# Refining a minibinder against a hemerythrin-like protein

The target, a hemerythrin-like domain-containing protein from Oxalobacteraceae: MSSNSLISQFLEADHHRCDEQLARAETCAGKQDWPGAETAFDDFNAKLRHHLDMEEKILFPAFEEAPGTPPGPTSMMRAEHQQIRQIIDSMKEALLAHDADAFAASADILHIMMGQHNMKEESILYPMADRFLAARAKDLIADMQDLHQLSGAS

The starting binder, 64 residues long: MAKLTKKELKKLKNRKDTKKIKKKIKKIDKKTLKLWKQYGKESENGASIEVLKEIYKKIKKAAQ

A model of the two together, with the target as the first chain:
């Protein structure tokens, strides 16, 4: 059956869902269009936070509970999520201060961090999750989708 | 991924240390990515949890 990569396909696609809005925020900040930058960045941040929540609340616990999964991958990804959140906070501070140079500097760092983070997830963690969680994949994807709906008040 | 301290995050806002921070991140992540790929291959090949823990220890050390 072709279901052996369902978790990978779902989450890899979600990695790209917010790319357009980050690019828009960078363009707007470079033009000193601060309302446009803030609107685009807040949308990017909401989509990214939702992605991180799906992993931290649904995927990682399921992976950590599954028989035979080793420690380490999810601990490292959780730590990297904390670093990404810190850069996101710095970018929001720069936008609120109307500091285009600080925003661009933090965005450069974020691009490097997210690219390397996403590559590790897509190349290593998600394939492991596809193997170890195959029997639960559809339910886990549904739970992650419902998490977005349940947290839709935010 | 390289762990940025609060001091490094503050310096990032000043842009003076951006190049050093970028270089640190790329160097550490290059090291840790190689070890992560080894970890993934060993897991796919059915390596024991103990083998994977030893690789993970190396990943943590390389990220320092």
């Amino acid at each position: 059956m072709s279901s052996n990569s369902l978790i990978s396909q779902f989450l890899e696609a979600d990695h790209h869902r917010c790319d357009e809005q980050l690019a828009r925020a960078e363009t707007c900040a470079g033009k000193q269009d601060w309302p446009g930058a803030e609107t685009a960045f807040d949308d990017f941040n909401a989509k990214l936070r939702h992605h991180l929540d799906m992993e931290e609340k649904i995927l990682f616990p399921a992976f950590e509970e599954a028989p035979g999964t080793p420690p380490g991958p999810t601990s490292m990804m959780r730590a990297e999520h904390q670093q990404i959140r810190q850069i996101i906070d710095s970018m929001k501070e720069a936008l609120l201060a109307h500091d285009a140079d600080a925003f661009a500097a933090s965005a450069d760092i974020l691009h490097i961090m997210m690219g390397q983070h996403n590559m590790k997830e897509e190349s290593i963690l998600y394939p492991m999750a596809d193997r170890f969680l195959a029997a639960r994949a559809k339910d886990l994807i549904a739970d992650m989708q419902d998490l977005h709906q349940l947290s839709g008040a935010s | 991924m390289a762990k940025l301290t609060k001091k490094e995050l503050k310096k990032l806002k000043n842009r003076k240390d951006t190049k050093k921070i970028k270089k640190k991140i790329k160097k550490i992540d290059k090291k840790t990515l190689k070890l992560w790929k080894q970890y993934g291959k060993e897991s796919e090949n059915g390596a024991s949890i103990e083998v994977l823990k030893e690789i993970y220890k190396k990943i943590k050390k390389a990220a320092q």

The site is mostly helical. It includes nonpolar target residues (M76, I87, I109, I112, M113, M119, M128), polar and charged ones (Q83, Q86, D108, Q116, R131), and a loop from G68 to G72. Every target residue named below is numbered 68 or higher, and all replacements are in the binder.

The structures and outcomes here are computed rather than measured, so they are plausible but untested predictions. Each mutant is made from, and compared with, the best design so far.

## Y56->T

Q: What does Y56->T do in the binder's third helix?

A: It is predicted to be harmless, and the starting design stays. Tyrosine rests against target G72 and M76, which threonine only grazes. Binder I59 and K60 pick up contact with M76, perhaps compensating.

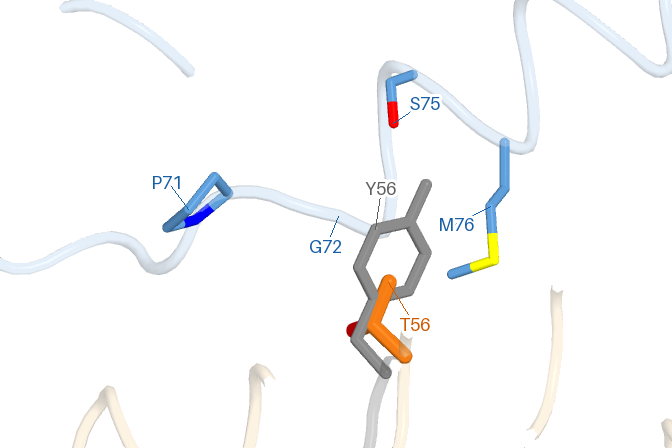
Y56->T near target G72 and M76, with the old side chain gray, the new one orange and target residues blue. Here and below, any dashes link polar atoms that lie close in one sampled model; the text follows the consensus of the predictions, so the two can differ.

## L9->A

Q: How does L9->A in the first helix fare?

A: Predicted affinity increases, and the replacement is kept. Alanine gives up leucine's contact with target Q86, so the benefit may be indirect: binder K13 gains a backbone hydrogen bond with A102, and R15 a salt bridge with D108.

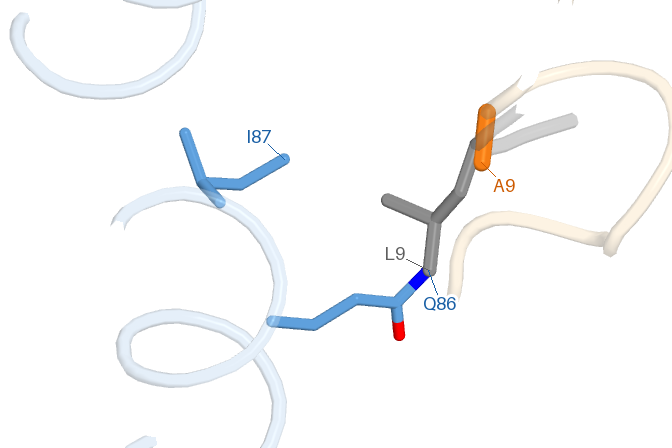
L9->A beside target Q86 and I87.

## R15->H/T18->I

Q: What follows from R15->H/T18->I in the second helix?

A: The mutant is predicted to bind far worse. Histidine, shorter and mostly uncharged, loses arginine's salt bridge with target D108, while position 18 still meets A105. The lost bridge is a plausible cause, though neither replacement is tested alone.

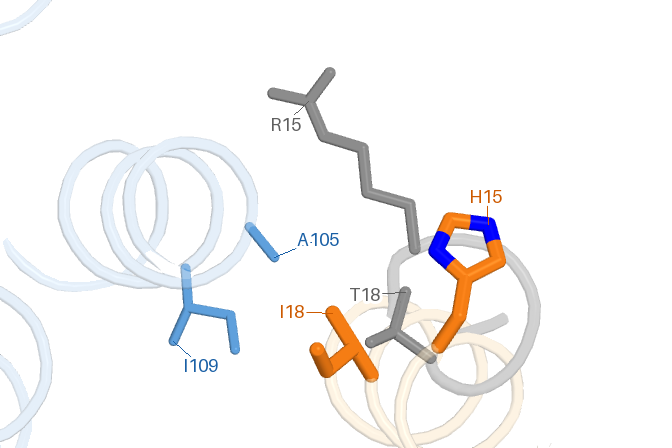
R15->H/T18->I near target A105 and I109, with the old binder laid onto the new pose.

## K3->I/I25->L

Q: How does K3->I/I25->L affect the design?

A: The pair is predicted to boost binding and is carried forward. In the opening loop, I3 settles against target Q83, which lysine only brushes. In the second helix, L25 retains I109, adds I112 and forms a backbone hydrogen bond to Q116. Either closer fit could be responsible.

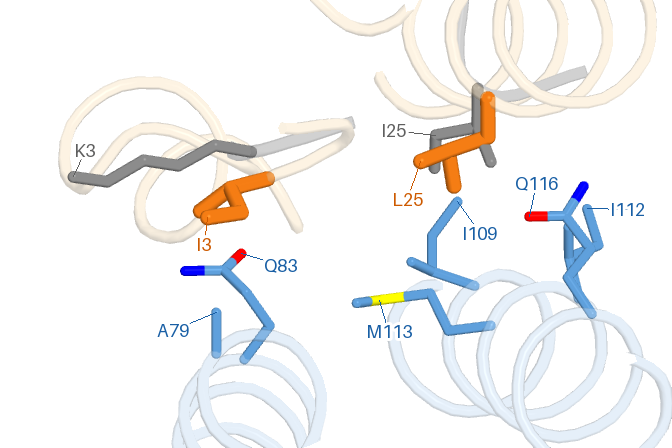
K3->I/I25->L with target Q83, I109, I112 and Q116.

## R15->P/S43->V

Q: What happens with R15->P/S43->V, at opposite ends of the second helix?

A: Predicted affinity decreases sharply. Proline forfeits the salt bridge with target D108 and constrains the backbone. Valine still meets M128, but lacks serine's hydroxyl and bonds to R131 through its backbone. Both changes may contribute.

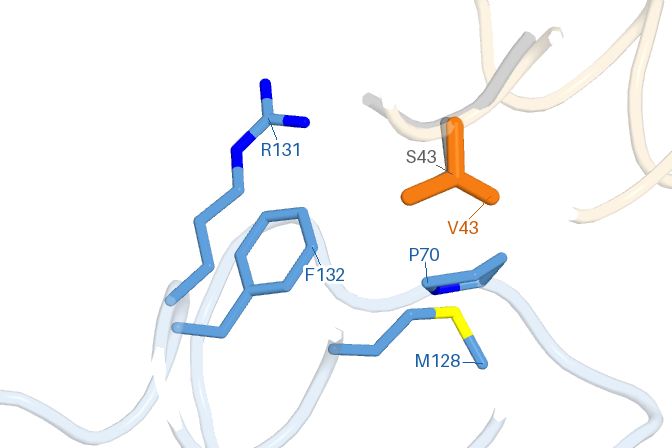
S43->V beside target M128, R131 and F132.

## D29->K/S43->R

Q: What comes of adding positive charge with D29->K/S43->R?

A: It is predicted to be very harmful. Beforehand, D29 meets target Q116 and S43 hydrogen-bonds to R131; afterwards, the binder cannot be placed reliably. Repulsion from target K120 and R131 is possible, but there are no dependable contacts to show it.

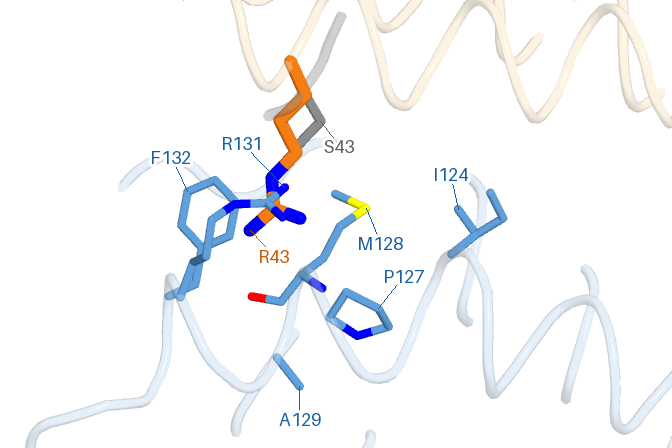
S43->R laid onto the earlier design's pose, near target M128 and R131.

## I21->L/K26->A

Q: Does I21->L/K26->A in the second helix matter?

A: Predicted affinity holds about steady, and the pair is not kept. Leucine covers target I109 as isoleucine does, and K26 has only glancing contact with I112 and Q116 to lose.

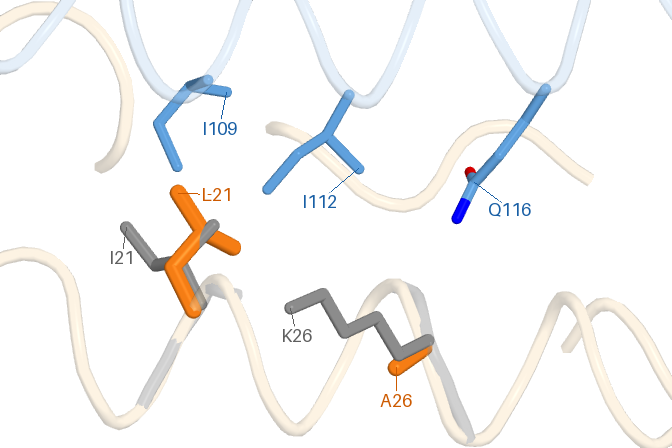
I21->L/K26->A with target I109, I112 and Q116.

## L12->V/D29->Q

Q: What is the effect of L12->V/D29->Q?

A: The mutant is predicted to bind about as well and is set aside. Loop residue 12 shifts from target S106 and I109 to A105. Glutamine meets Q116 as aspartate does, suggesting that position 29 needs no negative charge.

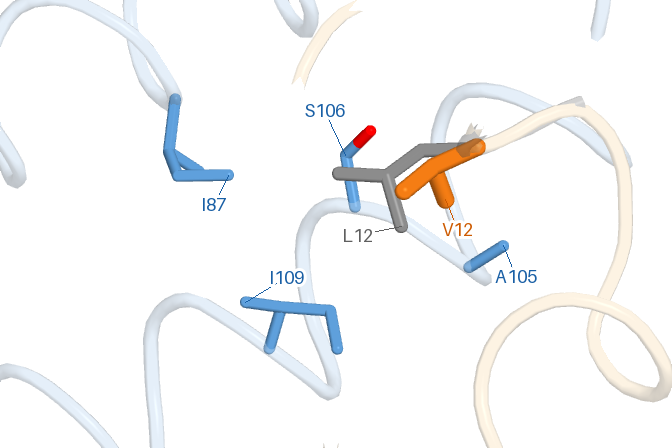
L12->V near target A105, S106 and I109.

## K13->N/K37->E

Q: How does replacing two lysines, K13->N/K37->E, turn out?

A: It is predicted to diminish binding. Loop residue N13 forms a backbone hydrogen bond with target A102, which lysine only skims in the best design so far. Position 37 goes from no lasting contact to grazing I124. These contacts do not explain the decline.

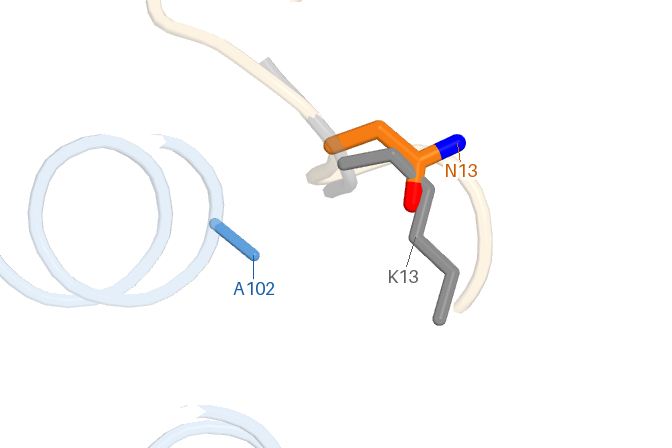
K13->N beside target A102.

## K6->E/D29->E

Q: What do the glutamates of K6->E/D29->E do?

A: They are predicted to be harmless but are not adopted. Position 6 stays at the fringe of target Q86. E29 adds a hydrogen bond to Q116, perhaps worth little because water can satisfy the same groups.

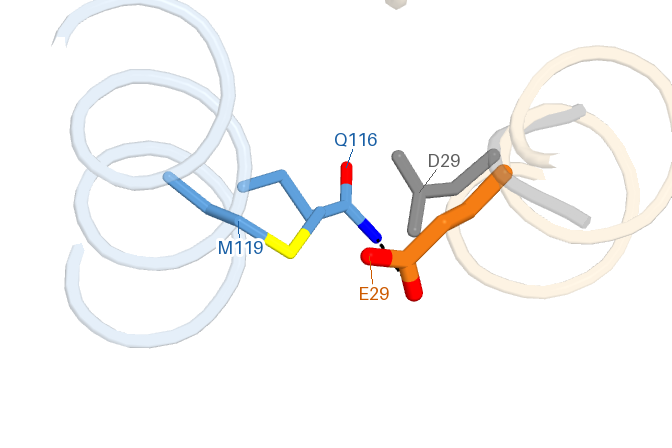
D29->E near target Q116 and M119.

## L12->I/D29->W

Q: How does the design respond to L12->I/D29->W?

A: It is predicted to bind better, making this the best design so far. Tryptophan keeps target Q116 and extends to M119 and K120, whose long side chains offer surface for a broad ring. I12 trades S106 and I109 for A105. The ring's reach is an appealing explanation, but its effect is not isolated.

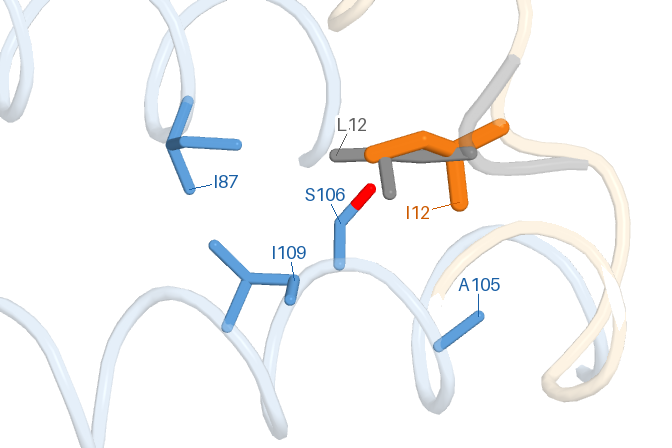
L12->I among target I87, A105, S106 and I109.

## K13->L/L25->F/L33->R/L52->A

Q: What results from K13->L/L25->F/L33->R/L52->A?

A: Predicted affinity decreases greatly, and no trustworthy arrangement of the complex emerges. Beforehand, K13 bonds to target A102, L25 fits against I112 and M113, L33 skims M119 and L52 meets P70. Crowding by phenylalanine or lost packing at P70 might matter, but the cause is unresolved.

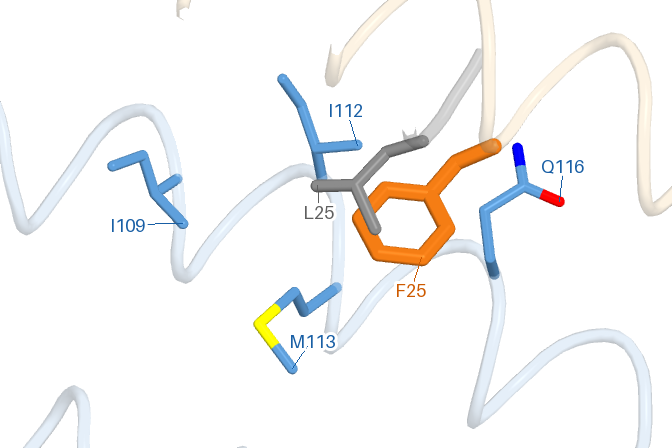
L25->F with target I109, I112, M113 and Q116.

## A9->M/S43->V

Q: Where does A9->M/S43->V lead?

A: The pair is predicted to be harmful. Methionine reaches target Q83, Q86 and I87 but loses alanine's backbone hydrogen bond to S90. Valine again keeps M128 and bonds to R131 through its backbone. This mutant alone cannot separate the two effects.

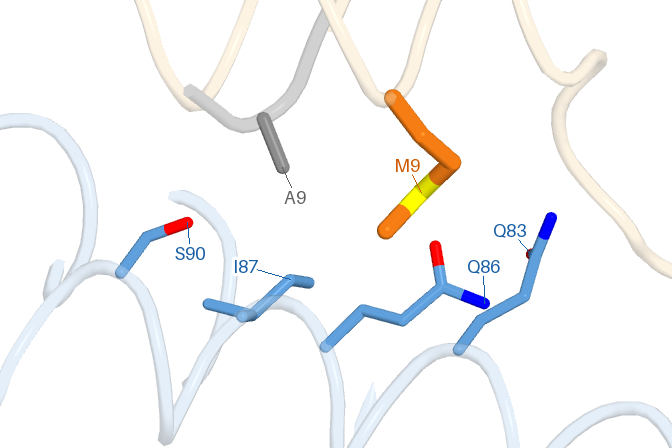
A9->M near target Q83, Q86, I87 and S90.

## R15->Q/W29->L

Q: What does R15->Q/W29->L change?

A: Predicted affinity decreases. Glutamine turns the salt bridge with target D108 into a hydrogen bond, and leucine retains Q116 and M119 but not K120. Lost charge pairing, reduced coverage or both could account for it.

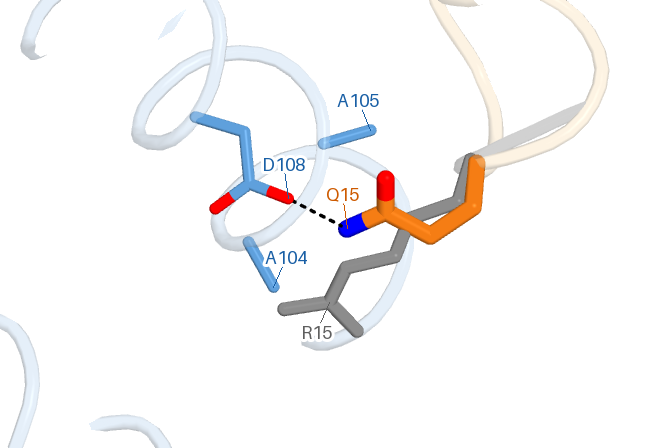
R15->Q beside target A104, A105 and D108.

## A9->M

Q: What does A9->M do by itself?

A: It is predicted to be harmless, and alanine stays. New contacts with target Q83, Q86 and I87 may offset the lost bond to S90. This points to S43->V as the liability in A9->M/S43->V, possibly because serine's hydroxyl suits R131.

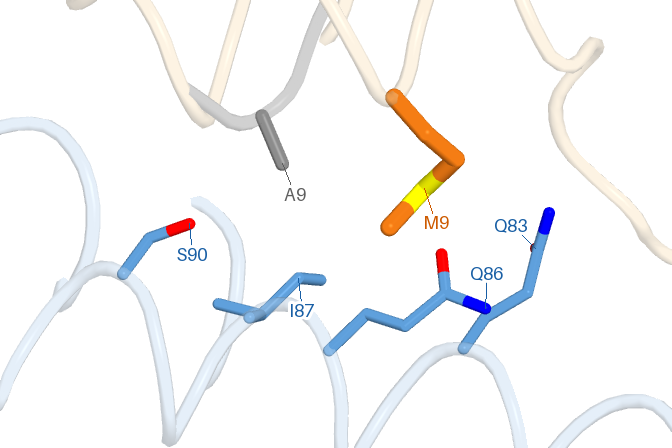
A9->M with target Q83, Q86, I87 and S90.

## N14->T/L25->H/W29->M/I49->D

Q: How does N14->T/L25->H/W29->M/I49->D fare?

A: It is predicted to diminish binding severely. Histidine puts a polar ring against target I112 and M113 and loses the backbone bond to Q116. Methionine at 29 gives up M119, aspartate at 49 leaves P70, and position 14 remains peripheral. Poorer nonpolar packing at several places is a reasonable inference.

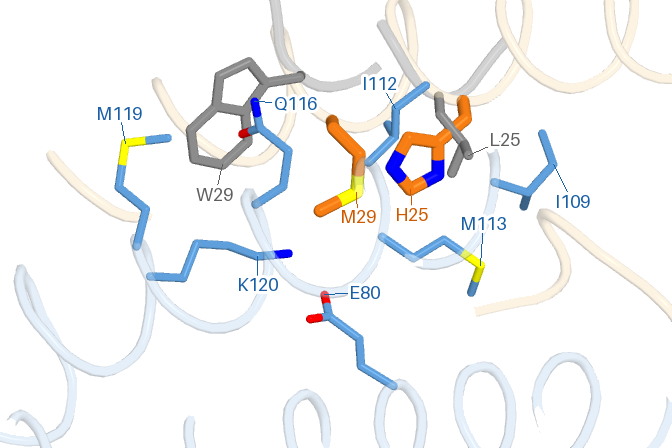
L25->H/W29->M near target I112, M113, Q116, M119 and K120.

## S43->D/E44->Y

Q: What happens when neighbours change together in S43->D/E44->Y?

A: The mutant is predicted to bind much worse, and its position on the target becomes uncertain. Beforehand, S43 contacts target M128 and R131, while E44 just brushes R131. Aspartate could in principle pair with that arginine, so complementary charge seems no guarantee, although tyrosine may be at fault.

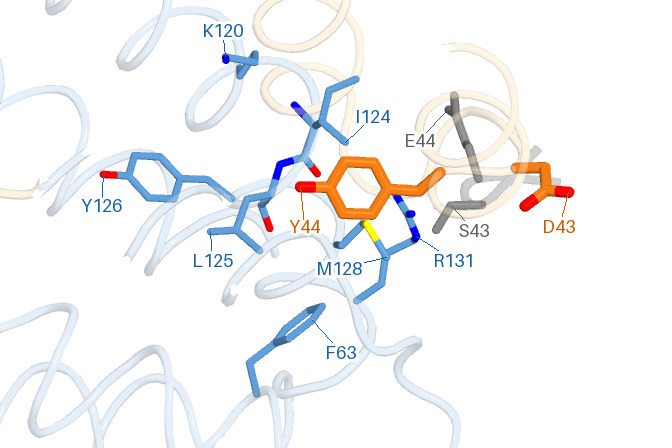
S43->D/E44->Y laid onto the earlier design's pose, near target I124, M128 and R131.

## A9->M/N45->K

Q: What is the outcome of A9->M/N45->K?

A: Predicted affinity is essentially unchanged, and neither replacement is kept. Methionine again exchanges the bond to target S90 for contact with Q83, Q86 and I87. Neither residue at 45 engages the target consistently.

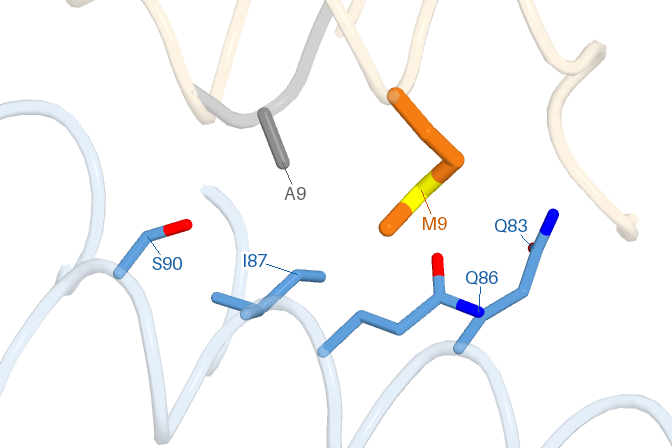
A9->M beside target Q83, Q86, I87 and S90.

## K6->H/A9->I/Y39->A/Y56->F

Q: What follows from K6->H/A9->I/Y39->A/Y56->F?

A: The combination is predicted to be helpful and is kept. H6 adds a hydrogen bond to target Q86, and I9 swaps the S90 bond for contact with Q86 and I87. F56 loses tyrosine's hydrogen bond to G72 but lies against nonpolar P70, P73 and M76. The gains apparently outweigh losing Y39's contacts with P73, I124 and M128, though no single replacement can be credited.

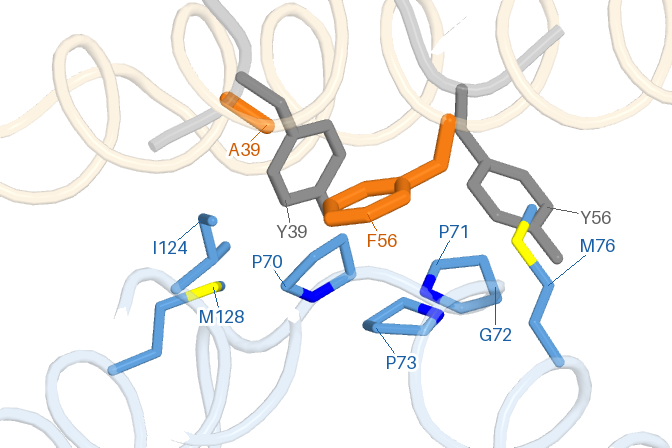
Y39->A/Y56->F with target P70, P73, M76, I124 and M128.

## The final design

The best design overall: MAILTHKEIKKIKNRKDTKKIKKKLKKIWKKTLKLWKQAGKESENGASIEVLKEIFKKIKKAAQ

It carries K3->I/K6->H/L9->I/L12->I/I25->L/D29->W/Y39->A/Y56->F, with position 9 passing through alanine, and is predicted to bind far better than the start. Its interface is modelled with confidence.

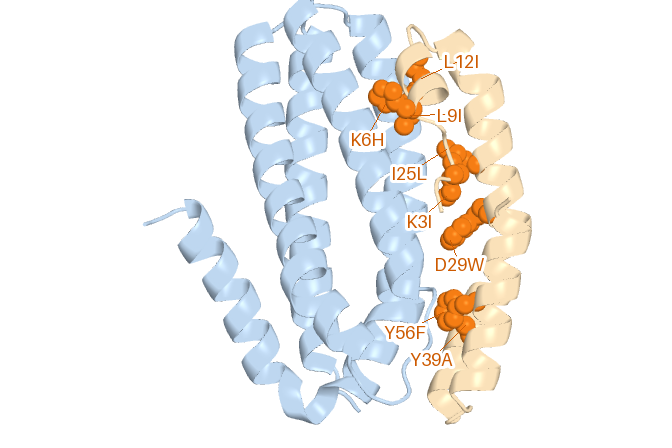
The final complex, with the target pale blue, the binder pale orange and side chains that differ from the start as orange spheres.

## What this target wants from a binder

The predictions favor a long helix with a nonpolar face. Binder I21 and L25 cover target I109, I112 and M113, with leucine also tolerated at 21. W29 spans Q116, M119 and K120, while W36, never varied, lies against P73, M76, M77 and I124. In the third helix, nonpolar I49, L52 and F56 cover the region from target P70 to M76, although threonine is tolerated at 56 in the starting design.

Polar contacts flank this face. The predictions favor arginine at 15, which joins K22 in pairing with target D108, and serine at 43 beside M128 and R131. Every mutant altering 15 or 43 is predicted to bind worse, though each carries another replacement too. Near target Q83, Q86 and I87, the favored design uses I3, H6 and I9, but position 9 accepts several nonpolar sizes, and extra contacts there need not help.

The predictions argue against removing the charge at 15 or putting valine or a charged residue at 43. More tentatively, since they appear only in combinations, they disfavor histidine or phenylalanine at 25, lysine at 29, trading W29 for a smaller side chain, and stripping the nonpolar bulk from 49 and 52.